Q: The target is a helix-hairpin-helix DNA-binding motif class 1 domain-containing protein from Gammaproteobacteria.

Target sequence: MFKHIVMAVALMFAAFTAQAADTIDINQADEQVLASELVGIGPTKAKAIVKHREEHGPFRNADELTEVSGIGEKTVEKIRDKLSFSDESK

Starting nanobody, numbered sequentially: EVQLQASGGGLVQAGGSLRLSCAASRSLSDFKSEGWYRQAPGKQRELVASIRRDGSTDYPDSVKGRFAISRDNAENTVYLQMNSLKPEDTAVYYCNTITFRGRAFWGQGTQVTVSS

Modelled complex:
Amino acid sequence: MFKHIVMAVALMFAAFTAQAADTIDINQADEQVLASELVGIGPTKAKAIVKHREEHGPFRNADELTEVSGIGEKTVEKIRDKLSFSDESK
Amino acid sequence: EVQLQASGGGLVQAGGSLRLSCAASRSLSDFKSEGWYRQAPGKQRELVASIRRDGSTDYPDSVKGRFAISRDNAENTVYLQMNSLKPEDTAVYYCNTITFRGRAFWGQGTQVTVSS
């Protein structure tokens, strides 16, 4: 008699997971992903980003991108919200 | 596309333990690594645990010895065991996966509150 209200609520809860936004991990993304996904970052700047993280270690925040030649604060502002920063160092 | 569902947060007294779970909508073998991050109000999101495809793990000094990440490939689930919790561990906790090409997918946050 009683019954399926509890089951329906449980199923509805399981079906409504919020979808989190995806990001580009600046320390893991290859040159092609960097150049295609980040506004203001072309092939040359993408190569420079990869070279910088190989030589100086992972970026810790978006502001550190200004240490890469050709990347200024204006570019960083445009892409900041699309980035994430894993710890890729050994 | 992958969906991540984090759960297990809550209110706990200092010195207590919690176990967080992050269930993935597809095989974890498709990803380079998984991680747990936390963000306290007014602070930057920070890594608290990562696990690579080969099973190696990394932790910052602030949680090393207290937190343990593990992965169950059969259940497509990543866990974070949090022991000896302190009030400064209070934050929203997020899990993520990172693809081999460097795209990261994030679960929704789960609140952990540690009372003194």
């Amino acid at each position: 008699m009683f019954k399926h209200i509890v089951m329906a609520v449980a199923l509805m809860f399981a079906a409504f997971t919020a979808q989190a936004a995806d990001t580009i991990d600046i320390n893991q993304a290859d040159e092609q992903v960097l150049a295609s996904e980040l506004v203001g970052i072309g092939p040359t700047k993408a190569k420079a980003i990869v070279k910088h993280r190989e030589e100086h270690g992972p970026f810790r925040n978006a502001d550190e991108l200004t240490e890469v030649s050709g990347i200024g604060e204006k570019t960083v502002e445009k892409i900041r919200d699309k980035l994430s920063f894993s710890d890729e160092s050994k | 596309e992958v969906q991540l569902q984090a759960s297990g947060g809550g209110l706990v007294q200092a010195g207590g333990s919690l176990r967080l779970s992050c269930a993935a909508s597809r095989s974890l073998s498709d990803f380079k690594s998984e991680g747990w991050y936390r963000q306290a109000p007014g602070k930057q999101r920070e890594l608290v645990a990562s696990i690579r495809r080969d099973g190696s793990t990394d932790y910052p000094d602030s949680v090393k010895g207290r937190f343990a990440i593990s992965r169950d490939n059969a259940e497509n689930t990543v866990y974070l065991q949090m022991n000896s919790l302190k009030p400064e561990d209070t934050a929203v906790y997020y899990c993520n996966t990172i693809t081999f090409r460097g795209r990261a997918f994030w679960g929704q946050g789960t609140q952990v509150t540690v009372s003194s």

A: All structures and binding effects here are computed, not measured.

Q: The binder's CDR3 residue Arg103 lies against the target's Ile24 and forms salt bridges with Asp22 and Glu37. What does Arg103His do?

A: The modelled interaction gets stronger, making this the parent sequence. Histidine gives up both salt bridges but rests on the target's Ile24 and Val33, and binder Ile98 gains contact with target Asp25. A compact ring may suit this partly hydrophobic patch better.

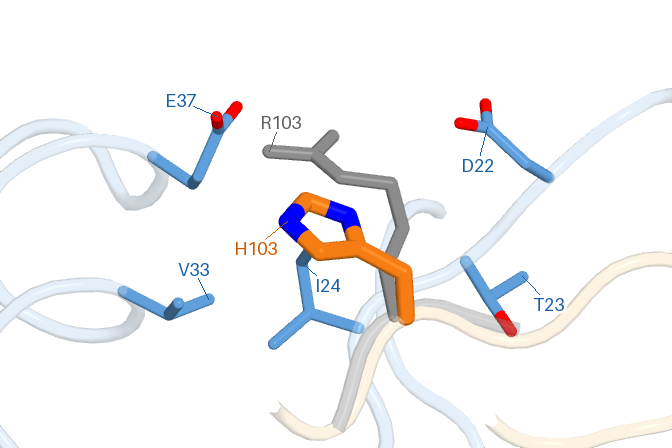
Arg103His beside target Asp22, Ile24, Val33 and Glu37, with the old side chain gray, the new one orange and target residues blue. In every panel, a dashed line is a polar contact in that particular model; a bond that most other predictions lack is treated as absent in the text.

Q: Lys32 in CDR1 hydrogen-bonds to target Gln28, and Phe105 in CDR3 touches target Asp22. What about Lys32Asp + Phe105Lys?

A: This scores above the parent sequence and replaces it. Asp32 forms a salt bridge with target Lys90, Lys105 forms one with Asp22, and binder Phe100 gains a backbone hydrogen bond to Lys90. Either new charge pair could be responsible.

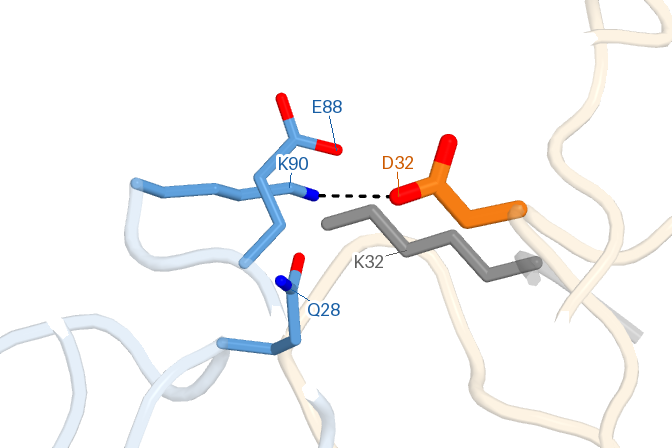
Lys32Asp with target Gln28, Glu88 and Lys90.

Q: Besides those Phe100 and Lys105 contacts, His103 now hydrogen-bonds to target Glu37. How does Phe100Arg + His103Arg + Lys105Phe fare?

A: It is predicted to weaken binding, and the pose shifts. Arg100 keeps the backbone bond and Arg103 regains its salt bridges, but the contact with target Val33 and position 105's charge pair disappear, which may outweigh that gain.

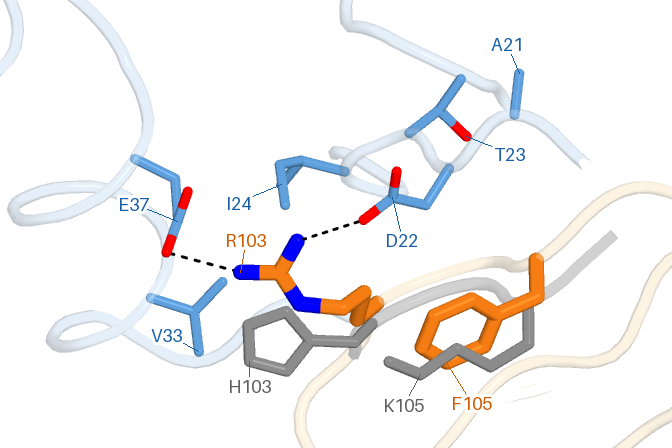
His103Arg + Lys105Phe near target Asp22, Ile24, Val33 and Glu37.

Q: Ser29 in CDR1 and Asp54 in CDR2 have no steady contacts, while CDR3's Ala104 bonds backbone to backbone with target Thr23. And Ser29Phe + Asp54Ser + Ala104Ser?

A: The prediction is essentially unchanged, so the parent sequence stays. Positions 29 and 54 still engage nothing consistently, and serine preserves the backbone bond.

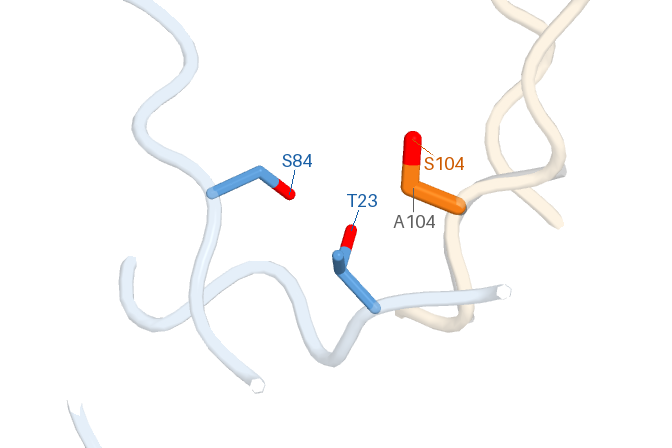
Ala104Ser with target Thr23 and Ser84.

Q: What of Phe100Glu + Ala104Ser, at two positions whose backbones bond to target Lys90 and Thr23?

A: The variant scores below the parent sequence. Both bonds persist, but binder His103 loses its hydrogen bond to target Glu37. Since Ser104 seemed harmless before, Glu100 is the likelier cause in this setting.

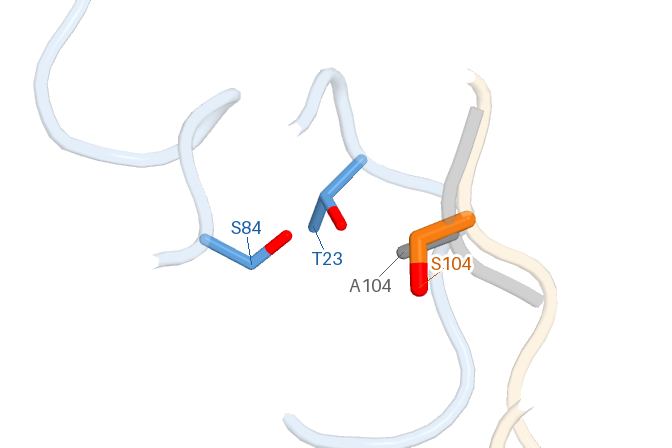
Ala104Ser alongside target Thr23 and Ser84.

Q: His103 touches target Ile24, Val33 and Glu37, Ala104 bonds to Thr23, and Lys105 pairs with Asp22. What happens with His103Arg + Ala104Ser + Lys105Phe?

A: The modelled interaction gets weaker, although Arg103 bridges to Asp22 and Glu37 and binder Trp106 gains a backbone bond to target Ala21. Both variants restoring Arg103 and Phe105 fall behind, suggesting that histidine and lysine are the better combination.

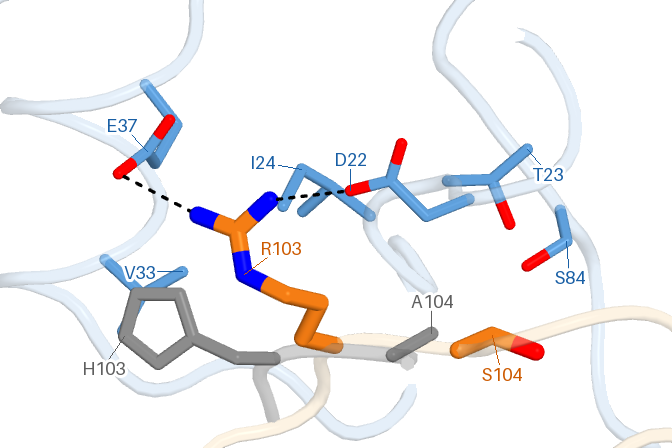
His103Arg + Ala104Ser among target Asp22, Thr23, Val33 and Glu37.

Q: Arg101 in CDR3 forms a salt bridge with target Asp30 and leans on Val33, next to Phe100 with its backbone bond to Lys90. What does Phe100Ile + Arg101Met give?

A: Predicted binding weakens sharply. Ile100 keeps the backbone bond and Met101 still meets Val33, but the salt bridge is gone, probably the main cost.

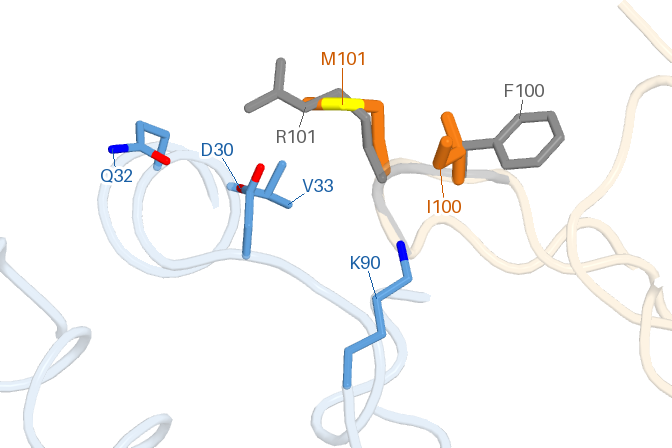
Phe100Ile + Arg101Met with target Asp30, Gln32, Val33 and Lys90.

Q: Asp58 in CDR2 sits near the like-charged target Asp87. How about Asp58Glu + Arg101Tyr, which also alters the partner of target Asp30?

A: It scores far below the parent sequence. Tyr101 only grazes the target around Asp30 and Val33, while the longer Glu58 presses on Asp87 and approaches Glu88. Lost attraction and added repulsion may both contribute.

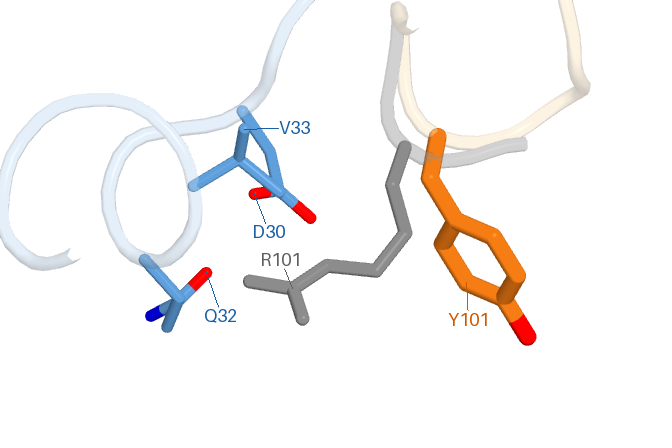
Arg101Tyr near target Asp30, Gln32 and Val33.

Q: Gly102 in CDR3 makes a backbone hydrogen bond with the backbone of target Asp25, in a strand. What does Gly102Leu do?

A: The modelled interaction gets much weaker, with no reliable placement for the binder. Leucine may lack room here, or the loop may need a backbone shape that glycine adopts more easily.

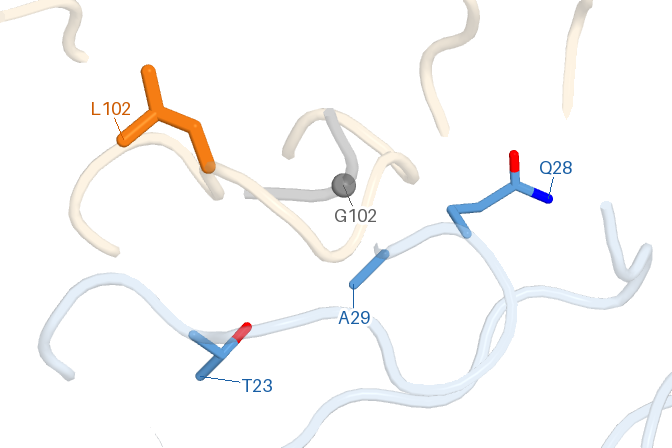
Gly102Leu overlaid on the parent pose, with target Thr23, Gln28 and Ala29.

Q: In CDR2, Ser50 hydrogen-bonds to target Asp87, and Arg52 forms salt bridges with Asp87 and Glu88. What follows from Ser50Ala + Arg52Phe?

A: This is predicted to weaken binding greatly, and the docking becomes uncertain. Neither new side chain offers a charge or hydrogen bond to this acidic loop, which plausibly explains the loss.

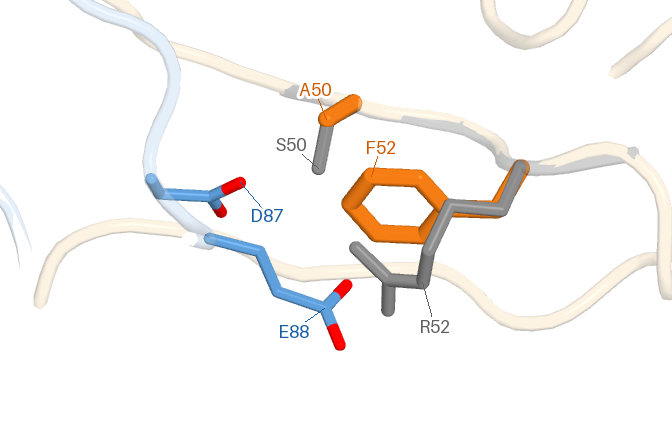
Ser50Ala + Arg52Phe superimposed on the parent pose, facing target Asp87 and Glu88.

Q: Arg52 pairs with target Asp87 and Glu88, Asp58 lies near Asp87, and Arg101 pairs with Asp30. And Arg52Ser + Asp58Glu + Arg101Leu?

A: The variant falls far below the parent sequence, without a dependable pose. Removing two arginines from acidic partners is a likely reason, though the changes cannot be separated.

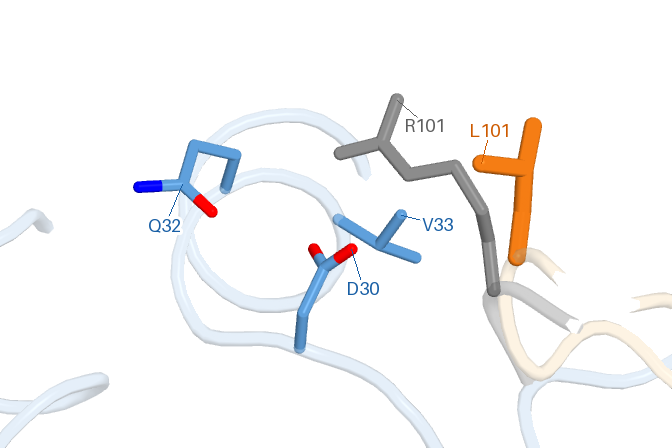
Arg101Leu placed on the parent pose, with target Asp30, Gln32 and Val33.

Q: What about Ser50Ala alone, at the serine that bonds to target Asp87?

A: It scores about level with the parent sequence, which is retained. Ala50 just brushes Asp87, so the hydrogen bond appears dispensable. That points to Arg52Phe as the damaging half of the earlier pair.

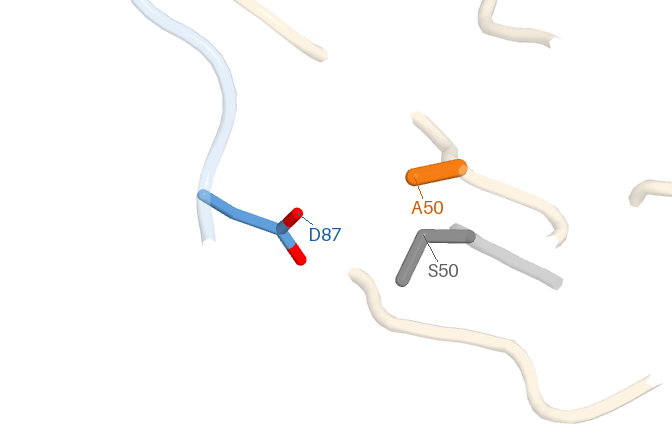
Ser50Ala next to target Asp87.

Q: Thr99 in CDR3 has no steady contact, while Phe100 and Ala104 make backbone bonds to target Lys90 and Thr23. How does Thr99Asp + Phe100Glu + Ala104Ser do?

A: It is predicted to strengthen binding and becomes the parent sequence. Both backbone bonds remain, and binder Trp106 gains packing against Thr23. The other two changes scored lower without Thr99Asp, so it makes the difference in this background. Attraction to Lys90 is possible, but Asp99 hardly reaches it, so the contacts explain little.

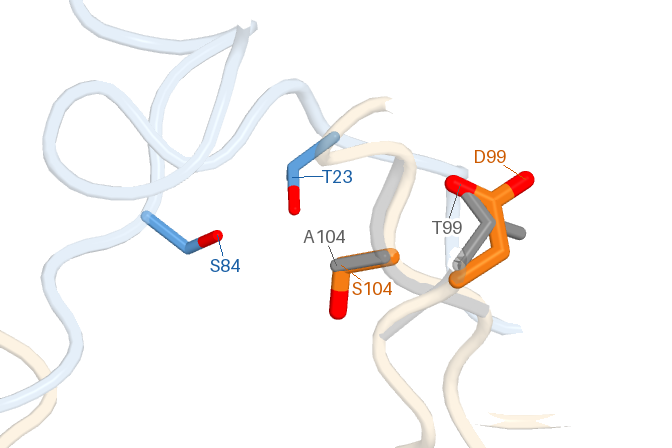
Thr99Asp + Ala104Ser with target Thr23 and Ser84.

Q: Asp58 lies near target Asp87 and Glu88, CDR3's Ile98 rests on Asp25 and Gln28, and Ser104 bonds to Thr23. What of Asp58His + Ile98Val + Ser104Leu?

A: The modelled interaction gets far weaker, and no convincing pose emerges. Valine may lose packing, or leucine may crowd the strand pairing, but no single change can be blamed.

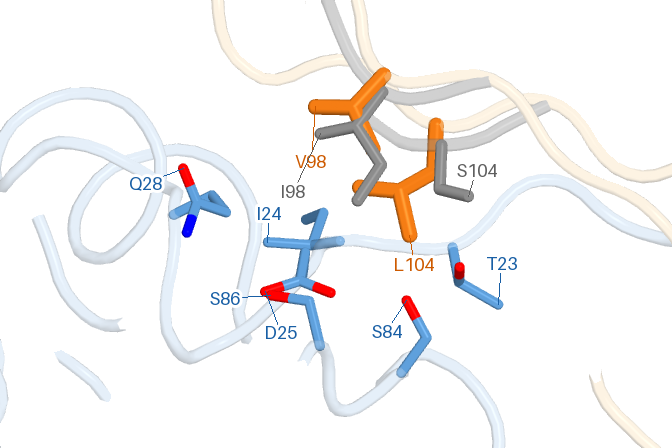
Ile98Val + Ser104Leu laid over the parent pose, near target Thr23, Asp25, Gln28 and Ser84.

Q: Gly102 bonds to target Asp25, His103 contacts Val33 and Glu37, and Lys105 pairs with Asp22. What does Gly102Ser + His103Glu + Lys105Arg do?

A: It scores far below the parent sequence and docks differently. Ser102 hydrogen-bonds to target Lys47, Glu103 skims Pro43, and Arg105 finds no steady partner. Losing glycine, or bringing an acid toward Glu37, could disfavor the original arrangement.

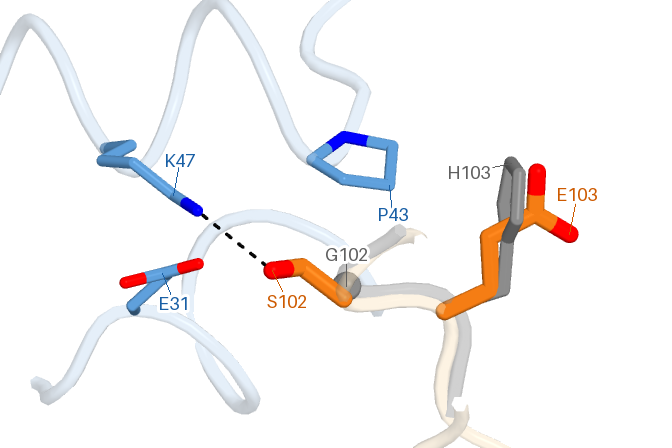
Gly102Ser + His103Glu with the old binder laid onto the new pose, near target Glu31, Pro43 and Lys47.

Q: Asp32 forms a salt bridge with target Lys90. What about Asp32Met?

A: Predicted binding weakens. Methionine makes no lasting contact, suggesting that the charge pair matters.

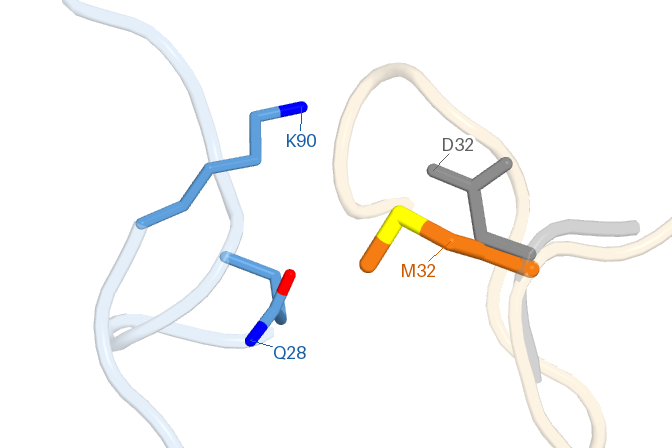
Asp32Met with target Gln28 and Lys90.

Q: Which design comes out best overall?

A: The one carrying Lys32Asp + Thr99Asp + Phe100Glu + Arg103His + Ala104Ser + Phe105Lys. Its predicted binding is far stronger than the starting nanobody's, with a confidently modelled interface.

Final sequence: EVQLQASGGGLVQAGGSLRLSCAASRSLSDFDSEGWYRQAPGKQRELVASIRRDGSTDYPDSVKGRFAISRDNAENTVYLQMNSLKPEDTAVYYCNTIDERGHSKWGQGTQVTVSS

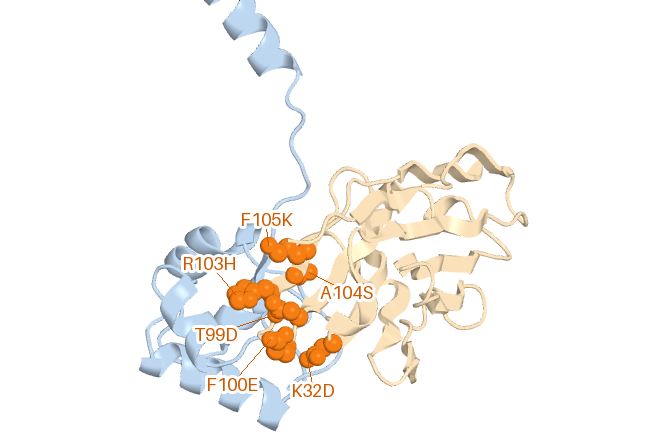
The final complex, with the target pale blue, the binder pale orange and side chains that differ from the start as orange spheres.

Q: What does this target want from a binder?

A: The predictions favor a CDR3 that pairs its backbone with the target's Thr23 and Asp25, using glycine at 102 and a small residue at 104, flanked by packing from Ile98 and framework Trp106. They favor positive side chains at the target's acidic sites: Arg52 at Asp87 and Glu88, Arg101 at Asp30, and Lys105 at Asp22. Histidine suits position 103, against target Val33 and Glu37, and aspartate suits 32, opposite target Lys90. Glu100 is favored only in company with Asp99, and Ser50 seems optional. The predictions disfavor uncharged replacements for Arg52, Arg101 or Asp32, bulk at 102, and possibly a longer acid at 58.